# A helical minibinder against a Desulfurobacteriaceae phosphoesterase

The most distinctive residue of this site is a phenylalanine near the start of a surface helix, with aliphatic side chains nearby and lysines and acidic residues around them. It belongs to the target, a phosphoesterase from Desulfurobacteriaceae, and the binder is a 65-residue miniprotein with three helices. All structures and binding effects here are computed, and none has been measured.

Target sequence: MKIAVVSDSHDNLSKIEEFAKIVNSEDIDLVIHCGDFVSPFSIKLLLSKLKCDFIGVFGNNDGEVAGLLKISGGLLEKTPIYKEIDGKRFAIMHEPFFVDSLSKSADFDYILYGHTHKLDTRVINGCQIINPGELCGYLTGKSTFVILDTFQRFVEVRVL

Starting binder: GNRNFEGMTKDELMDEMMEIFDEYVEEGSEESKEDLMDVFEAYGYSEERIELYSRQVDFHYKLAQ

In silico complex, binder last:
């Protein structure tokens, strides 16, 4: 199963559209967004363009909760969330809570987070940690996301 | 603008806002921009947020052309 992991899009509507076009042109089954959309326009644009399934969590800058919930159709959840996806155990959060300890617990195959705007693709005790960096590019000058393959255990950083 | 927001709840105004956003992104008309500014104000966004969202929507429209 191919998953695109993205985070911290911060109302960069042009990068959101570019991201969606890339995802739609490839064999991506699911987008996981680790939070910080900011406005309802971000989630409106993203979900109107995506052809695949979507999971998202609130970030610390997602203060328009009512609007974001309404426009996402209720798809945004409070972090952390735990999901079984393609037989793999996922922890999905925005702010990194105990990432090193959770990775060592053997309870998770994947730990996804955002917030720091910094790429992280570490493997600790067989657990794949992913921070996809920032989609917005405002803090680092680079707009990134990550493609993972749960079957092959492959991870690829993509730059926009 | 040409729209009347009187008596609308915040929930209804959000629906109007998204519809006007779609019109502006598609057409870029002065009228749809005015309607967007009007619905931002009716919804109760601060002047600073209205300015920010207006710039981001304009920038996205121009890049999409």
């Amino acid at each position: 199963m191919k998953i695109a992991v993205v985070s911290d899009s911060h109302d960069n509507l042009s990068k959101i559209e570019e991201f969606a076009k890339i995802v739609n042109s490839e064999d991506i089954d699911l987008v996981i967004h680790c939070g910080d959309f900011v406005s309802p326009f971000s989630i409106k644009l993203l979900l109107s363009k995506l052809k695949c399934d979507f999971i998202g969590v609130f970030g610390n800058n997602d203060g328009e909760v009512a609007g974001l919930l309404k426009i996402s159709g209720g798809l945004l959840e409070k972090t952390p969330i735990y999901k079984e996806i393609d037989g793999k155990r996922f922890a999905i959060m925005h702010e990194p809570f105990f990432v090193d300890s959770l990775s060592k617990s053997a309870d998770f195959d994947y730990i996804l987070y955002g917030h720091t705007h910094k790429l992280d693709t570490r493997v600790i005790n067989g657990c794949q940690i992913i921070n996809p960096g920032e989609l917005c590019g405002y803090l680092t000058g680079k707009s990134t996301f990550v493609i993972l393959d749960t079957f092959q255990r492959f991870v690829e950083v993509r730059v926009l | 603008g040409n729209r009347n927001f009187e008596g609308m709840t915040k929930d209804e105004l959000m629906d109007e806002m998204m519809e006007i956003f779609d019109e502006y992104v598609e057409e870029g008309s002065e009228e749809s921009k005015e309607d967007l500014m009007d619905v931002f104000e009716a919804y109760g966004y601060s002047e600073e947020r209205i300015e920010l969202y207006s710039r981001q929507v304009d920038f996205h429209y121009k890049l999409a052309q």

In the starting model, that phenylalanine, target F41, is surrounded by binder M17, M18, F21, F40 and Y53. The binder's first helix also lies against target P40 and I71 and pairs its aspartates with target K44 and K70. Its third helix runs from target E64 past S39 toward L13 and E17. Each variant is a single mutation of the reference, meaning the best design so far, and is compared with it.

## The tip of helix 3 and the nonpolar face of helix 1

Predicted binding after L63I is on par with that of the reference. The leucine, near the end of helix 3, only grazes target S14, while isoleucine settles against it. A nonpolar contact with a small polar residue probably offers little, and the starting design remains the reference.

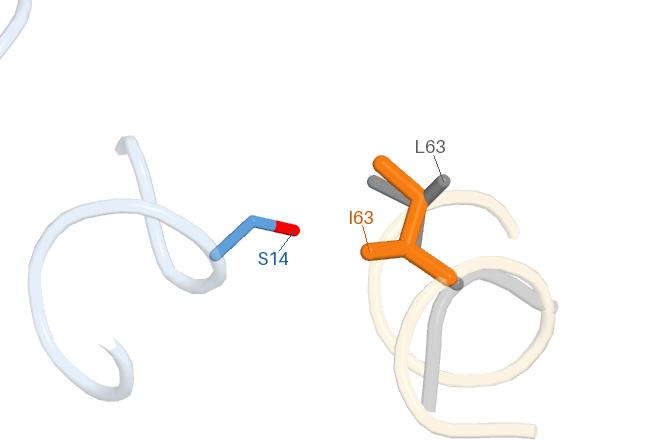
L63I beside target S14, with the old side chain in gray, the new one in orange and the target in blue. These views use one predicted model apiece and draw its polar contacts as dashes; only those that persist from model to model count as bonds in the text.

With M14Q, modelled binding to the target drops sharply. The methionine on helix 1 rests against target P40, K70 and I71, whereas the glutamine variant cannot be placed on the target with confidence. Proline, isoleucine and the stem of a lysine make a greasy surface, which presumably gives an amide little in return for the water it sheds. Methionine stays.

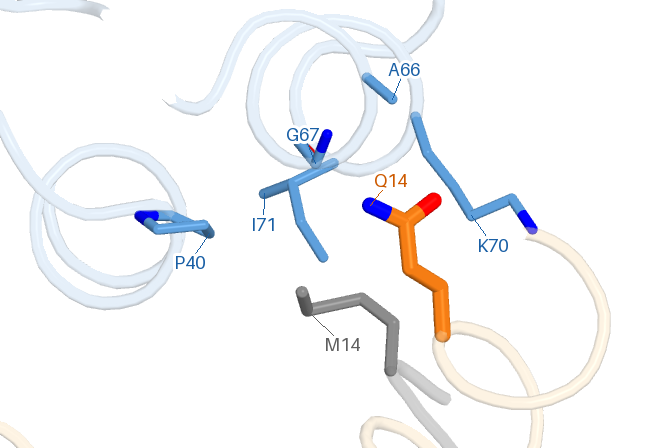
M14Q with target P40, A66, G67, K70 and I71.

Relative to the reference, F21W seems to strongly favor complex formation in the model. The phenylalanine on helix 1 touches target L13, F41 and K44, and tryptophan keeps F41 and K44 while giving up L13. Helix 3 takes over there: binder Q56 and F59 now meet target L13, and Q56 hydrogen-bonds to target S39. Along helix 1, some packing against target P40, K44 and K70 is lost. The larger ring may therefore act by changing how the two helices sit on the site. F21W is carried forward into the new reference.

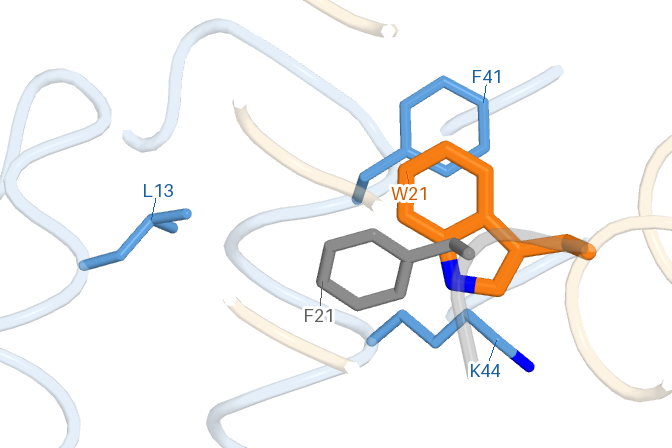
F21W with target L13, F41 and K44.

## The start of helix 3 and the patch around target K70

For this binder, I50R is predicted to be about binding-neutral. Neither isoleucine nor arginine at this early position in helix 3 makes a lasting contact with the target, which may be why such a drastic change of chemistry matters so little. The mutation is not kept.

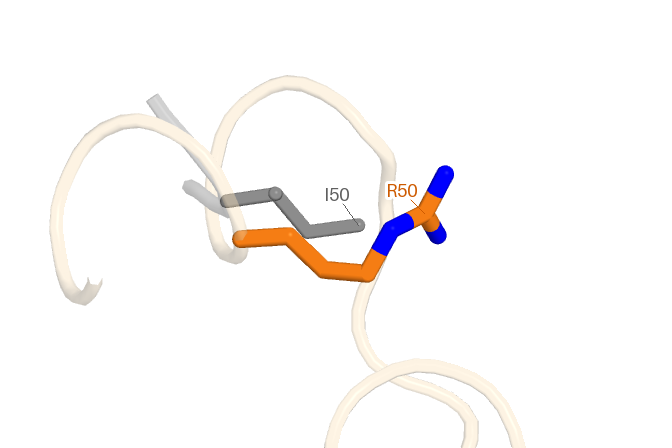
I50R, with no target residue close enough to be drawn.

In terms of predicted binding, M14F makes the binder superior to the reference. In the W21 background, the methionine touches only target K70 and I71. Phenylalanine holds on to both and also covers target P40 and G67. Glycine leaves the helix surface open, and a flat, rigid ring plausibly fills that space better than a flexible thioether. The reference now carries both M14F and F21W.

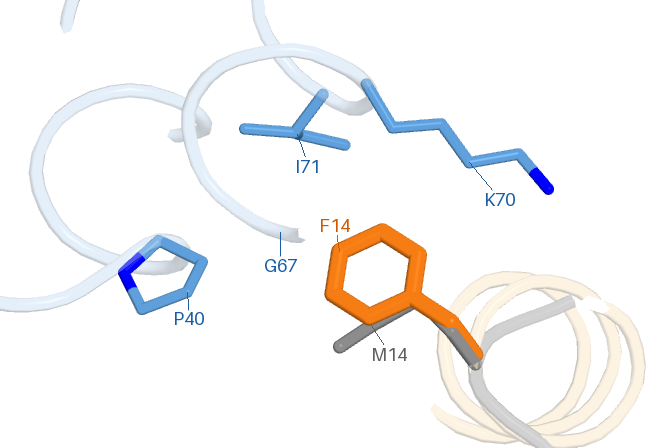
M14F with target P40, G67, K70 and I71.

For binder D11Q, the computed call is much worse. The aspartate on helix 1 forms a salt bridge with target K70, backed by a main-chain hydrogen bond, while glutamine hardly reaches the lysine. Losing the charge pair is the likeliest cause. Helix 3 also changes its hold: binder Q56 lets go of target S39, and binder F59 leaves target L13 and L45, with binder H60 moving onto L13. The aspartate is retained.

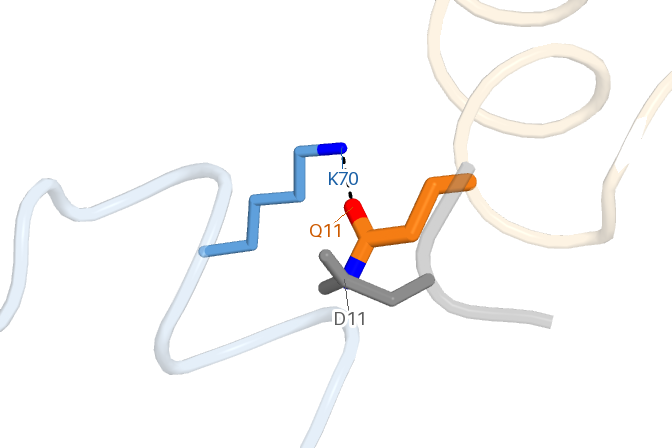
Binder mutation D11Q with target K70.

## Helix 1 across target F41 and I71

Modelled binding after W21F is far worse than that of the reference. This restores the original residue with F14 now present. Phenylalanine keeps the tryptophan's contacts with target F41 and K44 and adds L13 and L45, and binder H60 picks up target L13 and E17. However, binder F59 comes off target L13 and L45, and binder Q56 loses its hydrogen bond to target S39. Both directions of the swap thus suggest that tryptophan supports a better seating of helix 3, even though phenylalanine itself touches more of the target. W21 stays.

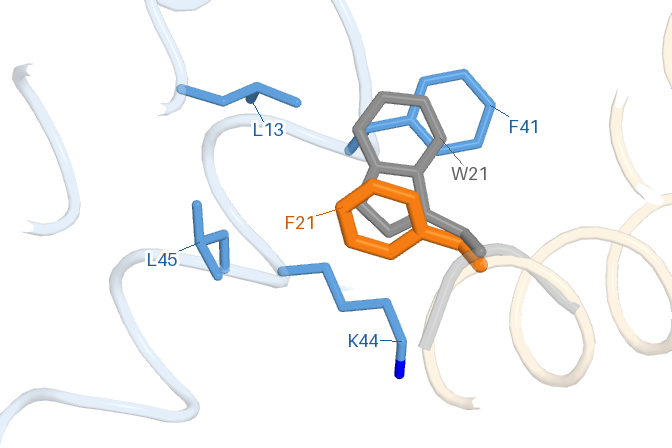
W21F with target L13, F41, K44 and L45, the old binder laid onto the new pose.

Given F14Q, expected binding falls steeply. The ring spans target P40, G67, K70 and I71, and glutamine retains only K70. Glutamine has now fared badly in place of both methionine and phenylalanine, which argues that this patch needs nonpolar cover. The reference keeps F14.

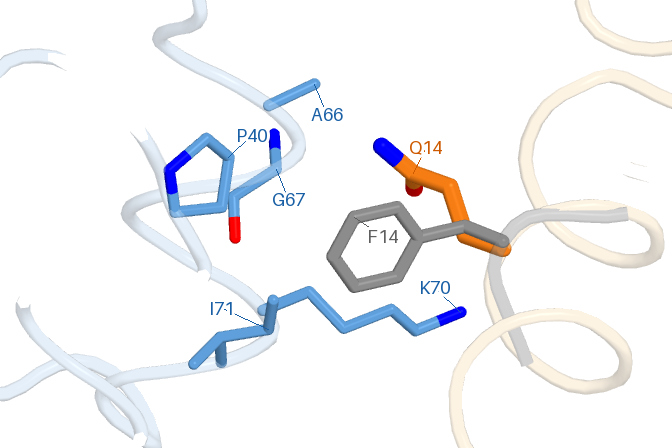
F14Q with target P40, A66, G67, K70 and I71.

Compared with the reference, M18Q is predicted to strongly disfavor complex formation. The methionine lies among target F41, K44 and I71, in the middle of helix 1's binding face. Glutamine stays against I71 and hydrogen-bonds to K44, but its packing on F41 and K44 is gone, and a new packing contact between binder R49 and target E64 does not rescue it. A hydrogen bond to a lysine that water could solvate equally well is apparently a poor trade for covering the aromatic ring. M18 is kept.

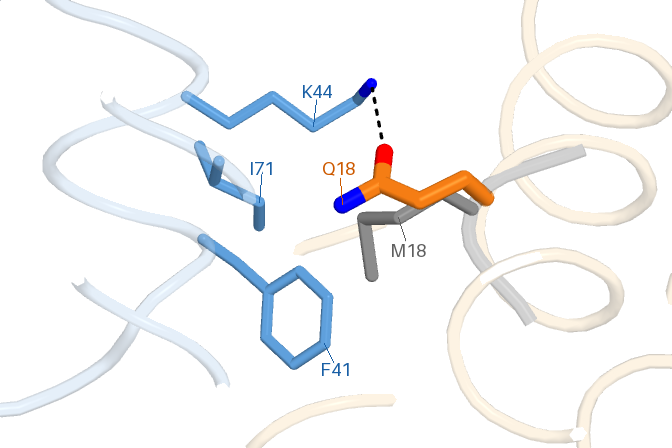
M18Q with target F41, K44 and I71.

## The polar rim and the pocket for target F41

For this binder, Q56E hinders predicted binding. The glutamine on helix 3 leans on target L13 and hydrogen-bonds to target S39. Glutamate does both as well, but it also presses its negative charge against the target's D11, and the salt bridge from binder R49 to target E64 disappears. Repulsion between the carboxylates is a reasonable explanation, since the side chain's shape hardly changes. The neutral amide stays.

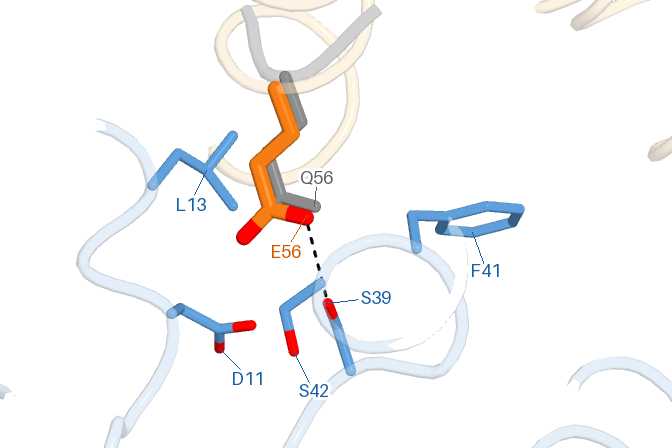
Q56E with target D11, L13, S39, F41 and S42.

As a partner for the target, the D22E variant is expected to be far inferior to the reference. Aspartate and glutamate at this helix 1 position both form a salt bridge with target K44, so the contacts do not explain the loss. The extra methylene might cost something in geometry or flexibility, but that is conjecture. D22 remains.

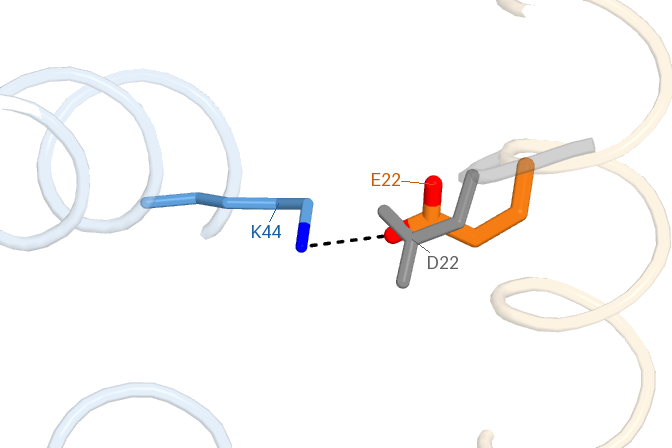
D22E with target K44.

On M17R, the model's call is much worse. The methionine on helix 1 forms part of the pocket for target F41. Arginine leaves that ring, hydrogen-bonds to the backbone of target I71 and lies against target G73, and the whole binder shifts. Binder D11 loses its salt bridge to target K70, while target E64 loses its packing with binder Y45 and its hydrogen bond with binder Y53. A charged group is probably too costly to bury beside the phenylalanine, and the reference is unchanged.

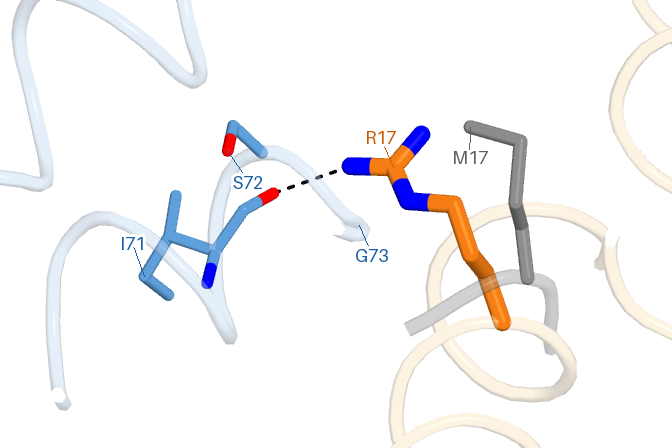
M17R with target I71, S72 and G73, the old binder laid onto the new pose.

## Along helix 3 and around target K44 and L45

After R49Y, computed binding is far weaker than that of the reference. The arginine, early in helix 3, forms a salt bridge with target E64, whereas tyrosine hydrogen-bonds to the target's D11. Its neighbours change partners too: binder Y53 trades its hydrogen bond to target E64 for contacts with target D11 and S39, and binder Q56 switches from target S39 to Y138. Binder F59 also leaves target L13. The new hydrogen bonds seem unable to replace the network around E64, so R49 stays.

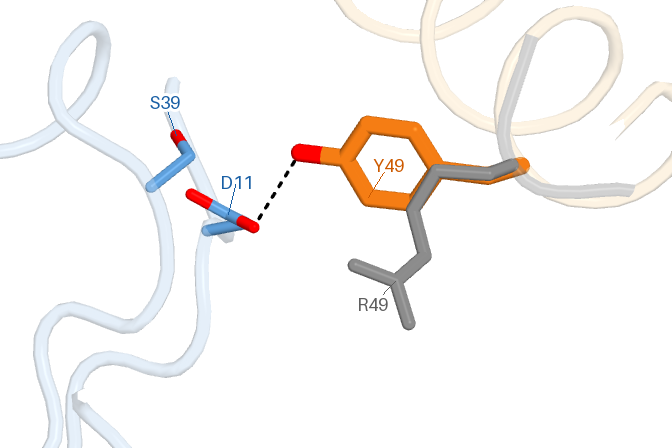
R49Y with target D11 and S39, the old binder laid onto the new pose.

With L63H, predicted binding drops a long way. In the current reference, unlike the starting design, this leucine sits against target E17 and L45. Histidine finds no stable contact. Binder F59 also loses target L13 and L45, and binder Q56 loses target S39, although binder W21 and H60 move onto target L13 and H60 reaches target S14. Since isoleucine is tolerated in the starting design, an aliphatic side chain may be what holds this end of the helix down. Leucine is retained.

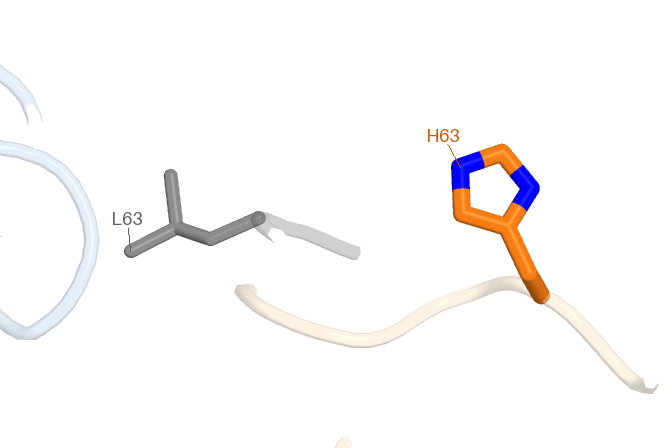
L63H, the old binder laid onto the new pose, with no target residue near enough to be drawn.

Relative to the reference, D22Y seems to heavily disfavor the modelled complex. The aspartate pairs with target K44, and the tyrosine variant has no reliable placement from which to read new contacts. Tyrosine both removes the charge and adds bulk. Taken with D22E, this suggests a need for a side chain that is short as well as acidic, and D22 again stays.

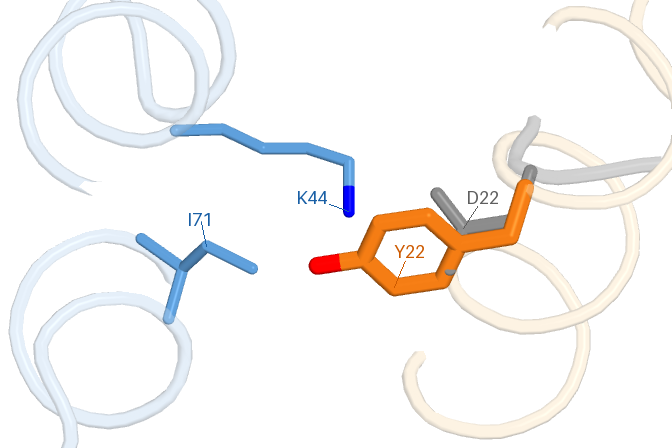
D22Y with target K44 and I71, the variant laid onto the earlier design's pose.

For this binder, H60Q greatly hinders binding in the prediction. The histidine on helix 3 hydrogen-bonds to the backbone of target F41 and rests on target L45. Glutamine does the same, and binder Q56 even gains a hydrogen bond to the target's D11. The contacts leave this result unexplained, though a rigid ring may make the same interactions more cheaply than a flexible chain. Histidine is kept.

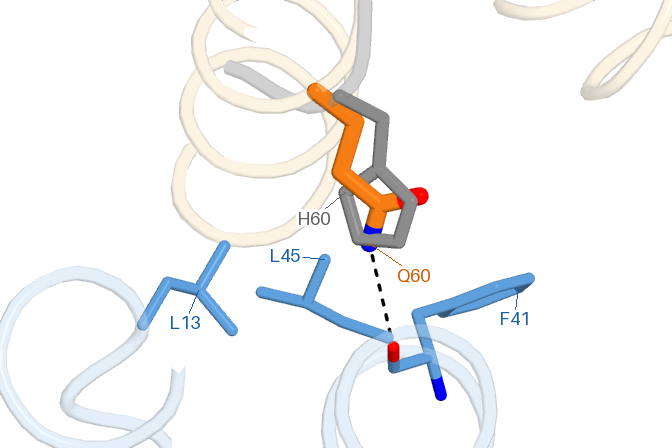
H60Q with target L13, F41 and L45.

## The whole interface

The best design overall carries M14F and F21W, and it is predicted to bind far better than the starting design.

Final binder: GNRNFEGMTKDELFDEMMEIWDEYVEEGSEESKEDLMDVFEAYGYSEERIELYSRQVDFHYKLAQ

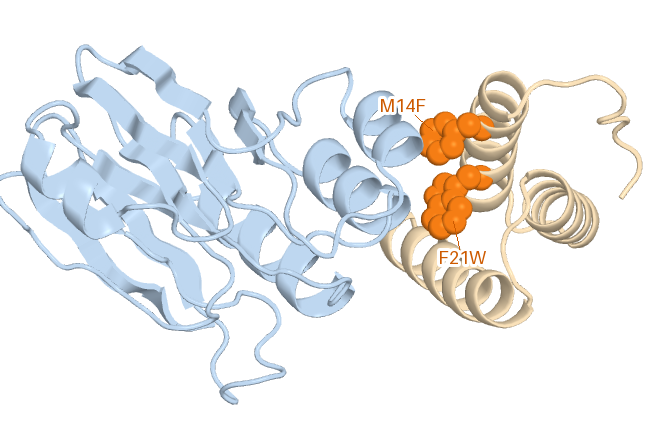
The whole final complex, with the target in pale blue, the binder in pale orange and the side chains changed by M14F and F21W as orange spheres.

The predictions favor a binder that encloses target F41 in nonpolar and aromatic side chains, here M17, M18, W21, F40 and Y53, although the last two are untested by mutation. Tryptophan is strongly preferred to phenylalanine at binder position 21, apparently because it helps helix 3 settle on target L13 and S39. At binder position 14, over target P40, G67 and I71, phenylalanine is preferred to methionine.

Around that core, the models favor complementary charges: aspartate at binder position 11 for target K70, aspartate specifically at 22 for target K44, and arginine at 49 for target E64. Further along the binder's third helix, they favor neutral glutamine at 56, histidine at 60 and an aliphatic residue at 63, while position 50 accepts either isoleucine or arginine.

The changes to avoid, on these predictions, are polar or charged side chains at binder positions 14, 17 and 18, a negative charge beside the target's D11, and neutral replacements for the salt-bridging residues. Even conservative mutations that preserve the visible contacts, such as D22E and H60Q, can carry a large predicted cost.